Mutating a nanobody against U-box domain-containing protein 3

A proline set within a helix, just past a glycine turn, stood out at the binding site on U-box domain-containing protein 3, a target from flowering plants (Mesangiospermae). Around it lay a helical surface rich in leucine and valine, with a scattering of polar side chains. The binder was a nanobody of 125 residues. Every structure and binding outcome here was a computer prediction, and none was measured.

The target sequence, possibly one domain of the protein: MVDKAVALLANLSTIAEGRLAIAREGGIPLLVEIVESGSRRGKENAASILLQLCLHNSKYCTLVLQEGAVPPLVALSQSGTPRAKEKV

The starting nanobody: EVQLLESGGGLVQPGGSLRLSCAASGRSISDYSMGWFRQAPGKGREFVATISMSTGGTYYGDSVKGRFTISRDNSKNTAYLQMNSLRAEDTAVYYCAAFNIVRLLRSLGGDSIYWGQGTQVTVSS

Predicted starting complex, target first:
Amino acid sequence: MVDKAVALLANLSTIAEGRLAIAREGGIPLLVEIVESGSRRGKENAASILLQLCLHNSKYCTLVLQEGAVPPLVALSQSGTPRAKEKV
Amino acid sequence: EVQLLESGGGLVQPGGSLRLSCAASGRSISDYSMGWFRQAPGKGREFVATISMSTGGTYYGDSVKGRFTISRDNSKNTAYLQMNSLRAEDTAVYYCAAFNIVRLLRSLGGDSIYWGQGTQVTVSS
Repeated sequence: MVDKAVALLANLSTIAEGRLAIAREGGIPLLVEIVESGSRRGKENAASILLQLCLHNSKYCTLVLQEGAVPPLVALSQSGTPRAKEKV
Repeated sequence: EVQLLESGGGLVQPGGSLRLSCAASGRSISDYSMGWFRQAPGKGREFVATISMSTGGTYYGDSVKGRFTISRDNSKNTAYLQMNSLRAEDTAVYYCAAFNIVRLLRSLGGDSIYWGQGTQVTVSS
């Protein structure tokens, strides 16, 4: 199940080896696709993983942008709920 | 706070060209991205193009690849959208946006995007 797998990846994103593995194994394009077309929970978890990557290495921010994360994130801002939009 | 000033829209024949500009002011946007979205009557807002102001990396919507080019001039905090080979289906209001990917991811898009006022582009024979 994609939601459960993404939730497990979120735990891995909290450690450096996990972040590297996600980036090495094609995880960034997959996570962007989940942000675009996943379930609500899947979108939230995928965005959290991408955020952890960006916070720890600016090269991953570049890759996230290159993989087209902006359109689905903007689409979420137009249709999402306030709780889902605010992860503070 | 970031304010966006757009210019460059108008009426053009099919096959023609226009160049949109979007100048950001208020604070430094060197770690932001800028881009355009468009909205045709009766349709949702469609992604057009984005550029990273820090790296120059670009990303295009499928419907405009090969015809539109986004660029930047960091000394002016300005992004440009060169629109070539325009078609009737490119007719829309074009909205400039400025955003930071970290803030977008943190808020799932939320209130983290600065929008311009919109510029009408009309492609008609």

Residues are numbered sequentially along each chain, without an antibody numbering scheme. In the starting model, the binder's third variable loop, CDR3, spread across the helices. Its F99 lay against target V70, I101 against target C61, V64 and L65, and L105 against target A47, L50, L51 and L73. Binder L104, R106, L108 and I113 met target L73, L51, E44 and V74, respectively. Y59 in CDR2 covered the target's glycine and proline, G68 and P71. From the nanobody's framework, F47 also met that proline, F37 and W115 rested on target V74, and R45 reached target Q78.

Each mutant was built on the running best, which at first was this starting design.

1. L105Y, L108T and G110Q together left the binder's predicted hold on the target far looser than that of the running best. All three sat in CDR3, where L105 had nestled among the target's leucines, L108 had leaned on target E44, and G110 had grazed target S77. The mutant could not be placed reliably, so its contacts were unknown. Each mutation added polarity and two added bulk, which may have suited this oily surface poorly, but this mutant could not separate their effects. None was kept.

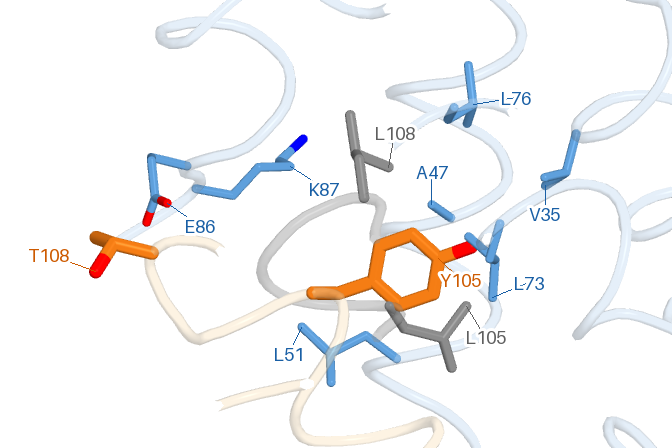
L105Y and L108T laid onto the earlier design's pose, with old side chains in gray, new ones in orange, and target residues including A47, L51, L73 and L76 in blue. These views use one predicted model apiece and draw its polar contacts as dashes; a bond that most other predictions lack is treated as absent in the text.

2. When S107W was modeled, the complex was greatly destabilized. S107, in CDR3, had made no lasting contact with the target, and the tryptophan version gave no trustworthy binding arrangement. Lost contacts therefore did not explain the result. Perhaps the large ring disturbed the shape of the loop that presented the neighboring leucines. Serine stayed.

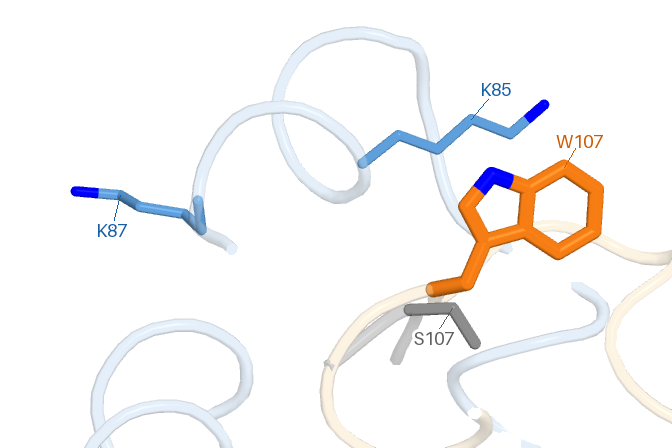
S107W, shown with target K85 and K87.

3. The predicted outcome of I101L was a loss of binding. This CDR3 residue lay against target C61, V64 and L65 both before and after, so its partners offered no explanation. Leucine matches isoleucine in size but branches one carbon farther from the backbone, and that shape may have fitted less well in the loop as it then stood. The running best was unchanged.

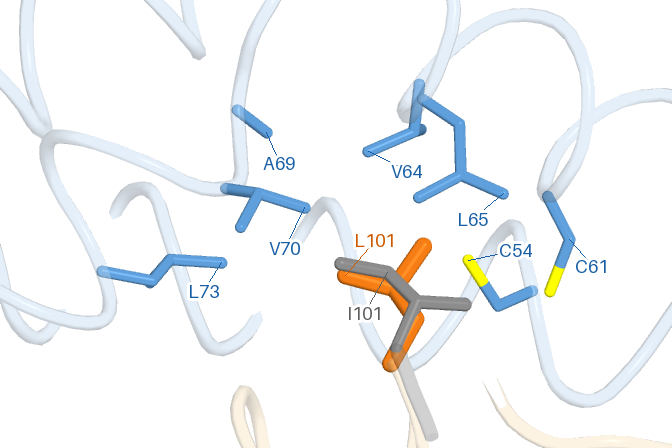
I101L among target residues including C61, V64, L65 and V70.

4. With I101L, L104G and I113V in the binder, its affinity was expected to fall sharply. The original CDR3 side chains had all touched hydrophobic spots: I101 around target L65, L104 at target L73, and I113 at target V74. No dependable complex emerged for the mutant. Glycine removes a side chain and loosens the backbone, making L104G a plausible suspect, but it was never tested alone. The set was dropped.

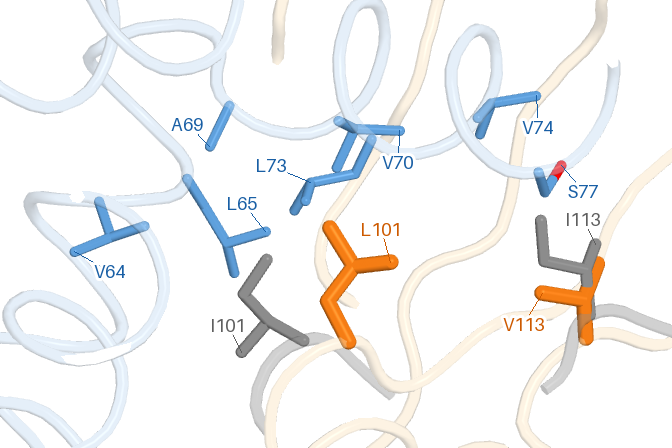
I101L and I113V laid onto the earlier design's pose, with target residues including V64, L65, V74 and S77.

5. With L108V, predicted binding worsened. The CDR3 leucine had rested against target E44, whereas the valine met target A47 and L76. The binder also shifted, and the backbone of its G110 gained a hydrogen bond to target S77. These contacts looked attractive one by one, yet the whole fared worse, possibly because settling around a shorter side chain compromised the fit elsewhere. L108 remained.

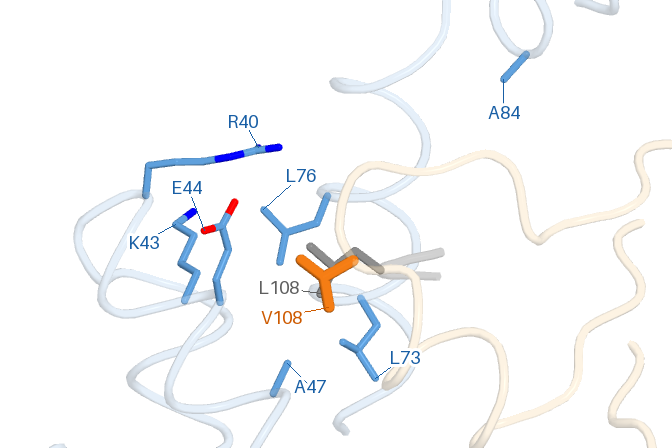
L108V near target E44, A47, L73 and L76.

6. When L105Y went into the binder by itself, computed affinity fell steeply. L105 had sat among target A47, L50, L51 and L73, and with tyrosine there the binder found no convincing position. A long, rigid ring ending in a hydroxyl was probably a poor match for a nonpolar hollow that suited leucine. This mutation could have been enough to sink the first mutant, although that did not clear its two companions. Leucine was retained.

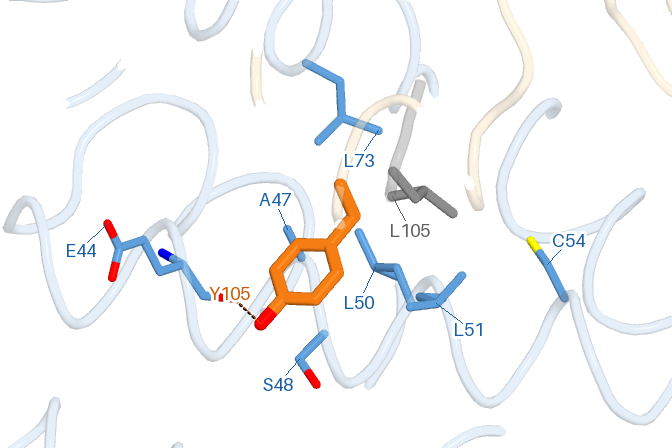
L105Y surrounded by target residues including A47, L50, L51 and L73.

7. G110A left the modeled hold on the target tighter than that of the running best. Glycine and alanine both only brushed target S77 from this spot in CDR3, so the contacts did not account for the gain. Alanine allows fewer backbone conformations than glycine, and it may have steadied the loop in a shape suited to binding. The G110A mutant became the running best.

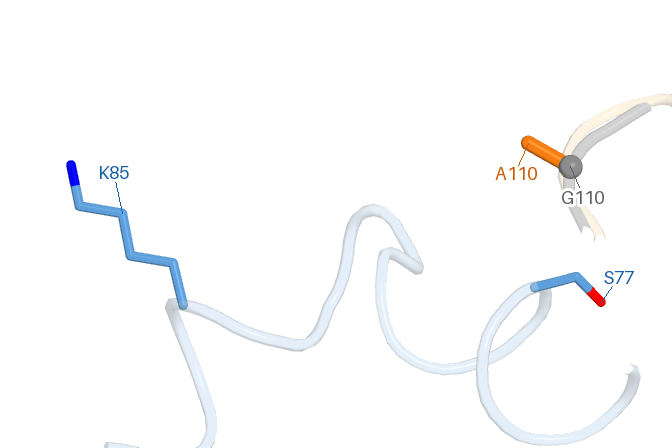
G110A beside target S77 and K85.

8. Modeling I101K gave a strongly destabilized complex. The isoleucine had covered target C61, V64 and L65, while the lysine version could not be positioned with any certainty. That patch offered no negative charge to balance lysine's amino group. Pulling a charge out of water without giving it a partner is costly, and this was the likely problem. The mutation was discarded.

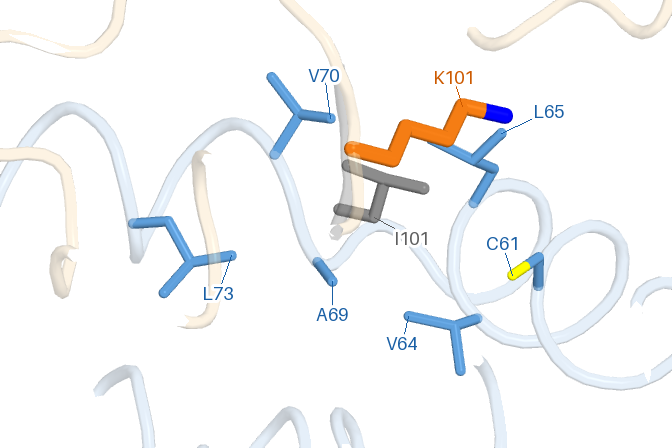
I101K laid onto the earlier design's pose, near target C61, V64, L65 and V70.

9. The computed outcome of F99W was a large loss of binding. F99, at the base of CDR3, had pressed against target V70, and no reliable arrangement was found once it was replaced. Tryptophan kept the aromatic character but added a second ring and a polar NH, so the result suggested a position with little room to spare. Phenylalanine stayed.

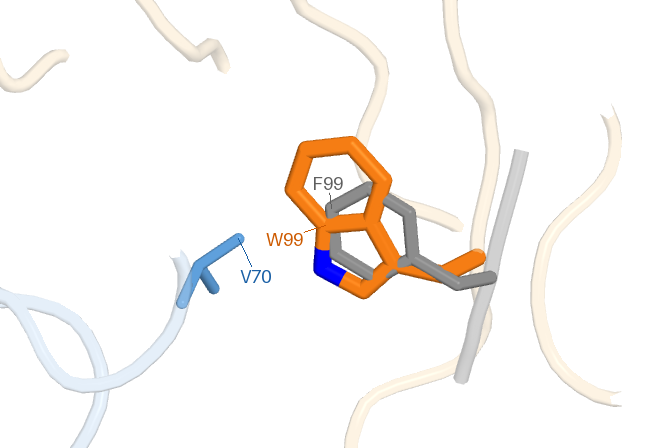
F99W next to target V70.

10. For a binder carrying I113T, affinity was predicted to fall a long way. Near the end of CDR3, the isoleucine had joined framework F37 and W115 around target V74. Threonine only skimmed that valine. It is both shorter and more polar, and placing a hydroxyl beside this greasy cluster may have mattered as much as the thinner contact. It was not carried forward.

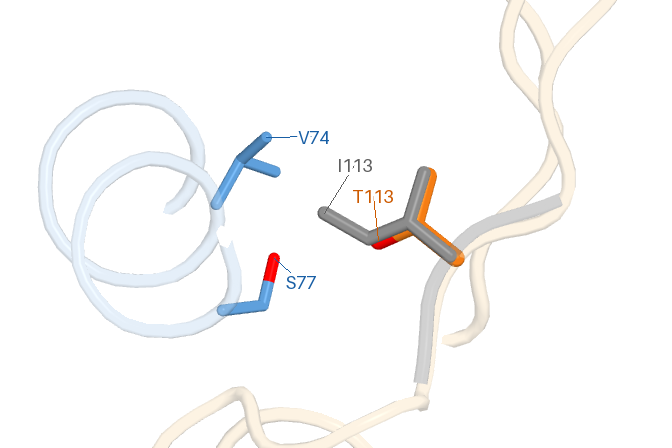
I113T with target V74 and S77, the old binder laid onto the new pose.

11. With G109S, predicted binding improved greatly. The CDR3 glycine had lightly touched target L73 and S77, and the serine made similarly faint contact with target S77 and A84. The larger changes came elsewhere. Binder A110 formed a backbone-to-backbone hydrogen bond with target S77, binder L108 reached target A47, and T50 in CDR2 met target V70, while binder I101 lost touch with target V64. Serine seemed to act indirectly, perhaps by favoring a loop shape that seated other residues better. G109S joined G110A in the running best.

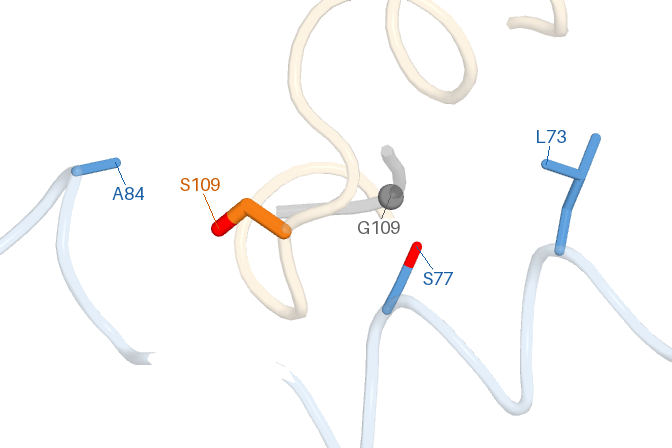
G109S with target L73, S77 and A84.

12. When V102W was put into the binder, its modeled affinity dropped sharply. This CDR3 valine had hovered at the edge of contact with target L51, C54, L55 and C61. Such a loose fit can look like a cavity waiting to be filled, but the tryptophan mutant yielded no credible complex. Any space there was probably too small, or the wrong shape, for so large a ring. Valine was kept.

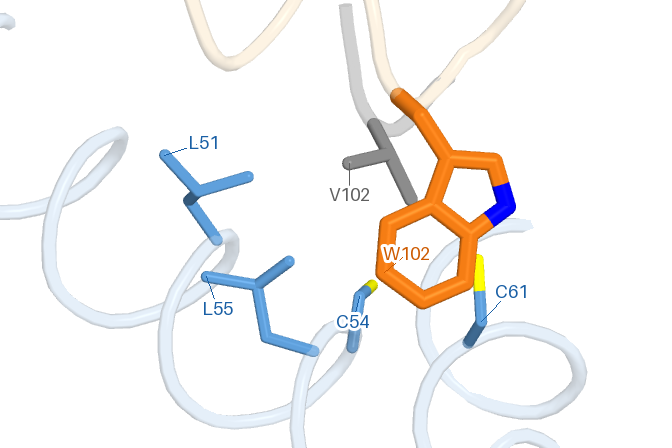
V102W with target L51, C54, L55 and C61.

13. Y59L left the binder's predicted grip far looser than that of the running best. The CDR2 tyrosine had lain over target G68 and P71, and the leucine version had no well-defined placement. Glycine leaves the backbone exposed and proline offers a ring that aromatic side chains often stack against. A branched leucine presumably could not replace tyrosine's broad, flat face. Y59 remained.

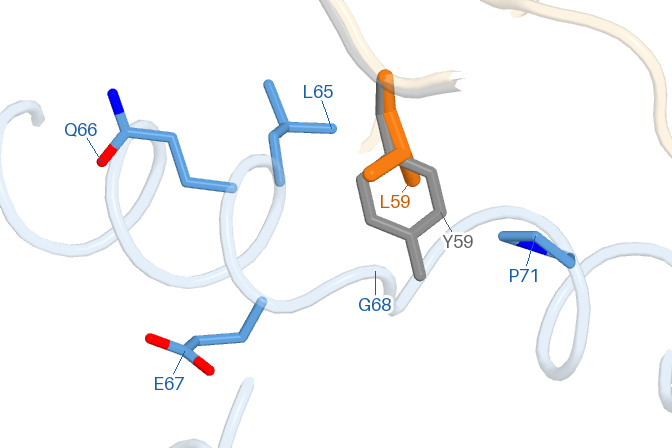
Y59L beside target L65, Q66, E67, G68 and P71.

14. When T55G, I101L and I113V were modeled together, the complex was stabilized. In CDR2, position 55 gave up a faint touch on target T62. In CDR3, position 101 moved from target L65 to C61 and V64, and position 113 left target V74 and just grazed S77. Meanwhile, binder T50 picked up target L65, and binder Y59 extended to target E67. No single mutation could take the credit. I101L had been unfavorable alone in the starting design, so either its effect depended on its surroundings or the other mutations outweighed it. All three entered the running best.

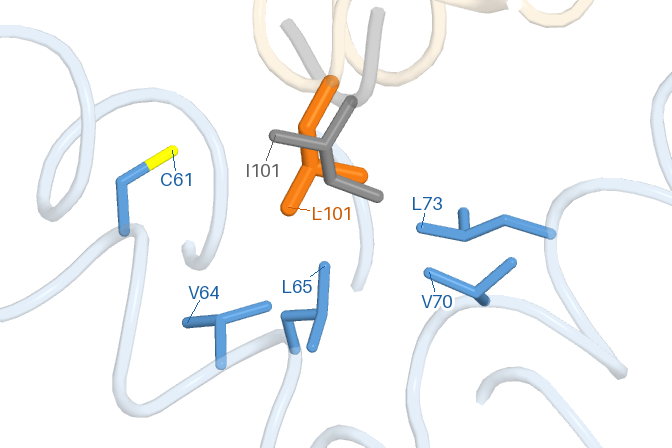
I101L with target C61, V64, L65, V70 and L73.

15. The predicted outcome of F99M was no real change in binding. Methionine rested on target V70 just as phenylalanine had. Read alongside F99W, this suggested that the position needed a hydrophobic side chain of moderate bulk, with an aromatic ring being optional. The running best kept F99.

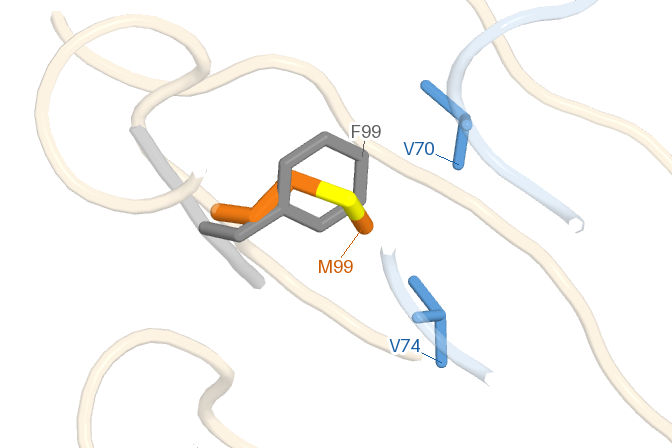
F99M near target V70 and V74.

16. With the binder carrying T58A, affinity was expected to hold steady. At this CDR2 position, threonine and alanine both made only glancing contact with target L65 and Q66. Neighboring binder Y59 gained contact with those same residues, without a clear net benefit. Threonine's hydroxyl and branch apparently contributed little here, and the mutation was not adopted.

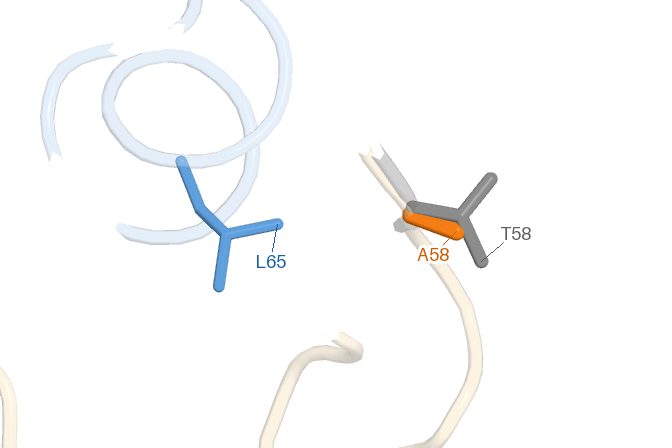
T58A beside target L65.

The best design overall was mutant 14, which carried T55G, I101L, G109S, G110A and I113V. It was predicted to bind far better than the starting nanobody, and its interface was modeled with confidence.

Its sequence: EVQLLESGGGLVQPGGSLRLSCAASGRSISDYSMGWFRQAPGKGREFVATISMSGGGTYYGDSVKGRFTISRDNSKNTAYLQMNSLRAEDTAVYYCAAFNLVRLLRSLSADSVYWGQGTQVTVSS

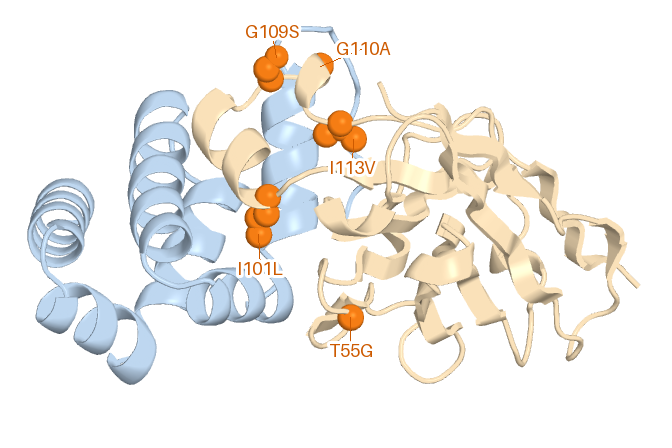
The whole final complex, with the target in pale blue, the binder in pale orange, and the side chains that differ from the start as orange spheres.

For this target, the predictions favored closely fitted hydrophobic side chains across the helices. In the final binder, L105 sat among target A47, L50, L51, C54 and L73, flanked by binder L104 on target L73 and binder R106 on target L51. Binder L108 covered target E44, A47 and L76, and leucine fared better there than valine. Position 99 accepted phenylalanine or methionine against target V70, while position 101 suited isoleucine or leucine, depending on the accompanying mutations. Over target G68 and P71, the models preferred the aromatic ring of binder Y59. Framework F37, F47 and W115 covered target P71 and V74, and CDR2 residues T50 and S52 met target L65, though none of these was varied.

The predictions also favored small residues in place of glycine at binder positions 109 and 110, where serine and alanine came with a backbone hydrogen bond to target S77. They argued against tryptophan at binder positions 99, 102 and 107, tyrosine at 105, leucine at 59, lysine at 101 and threonine at 113. The clearest single gains in predicted binding came from small changes to the loop beside the hydrophobic contacts, while every larger ring introduced into CDR3 did harm.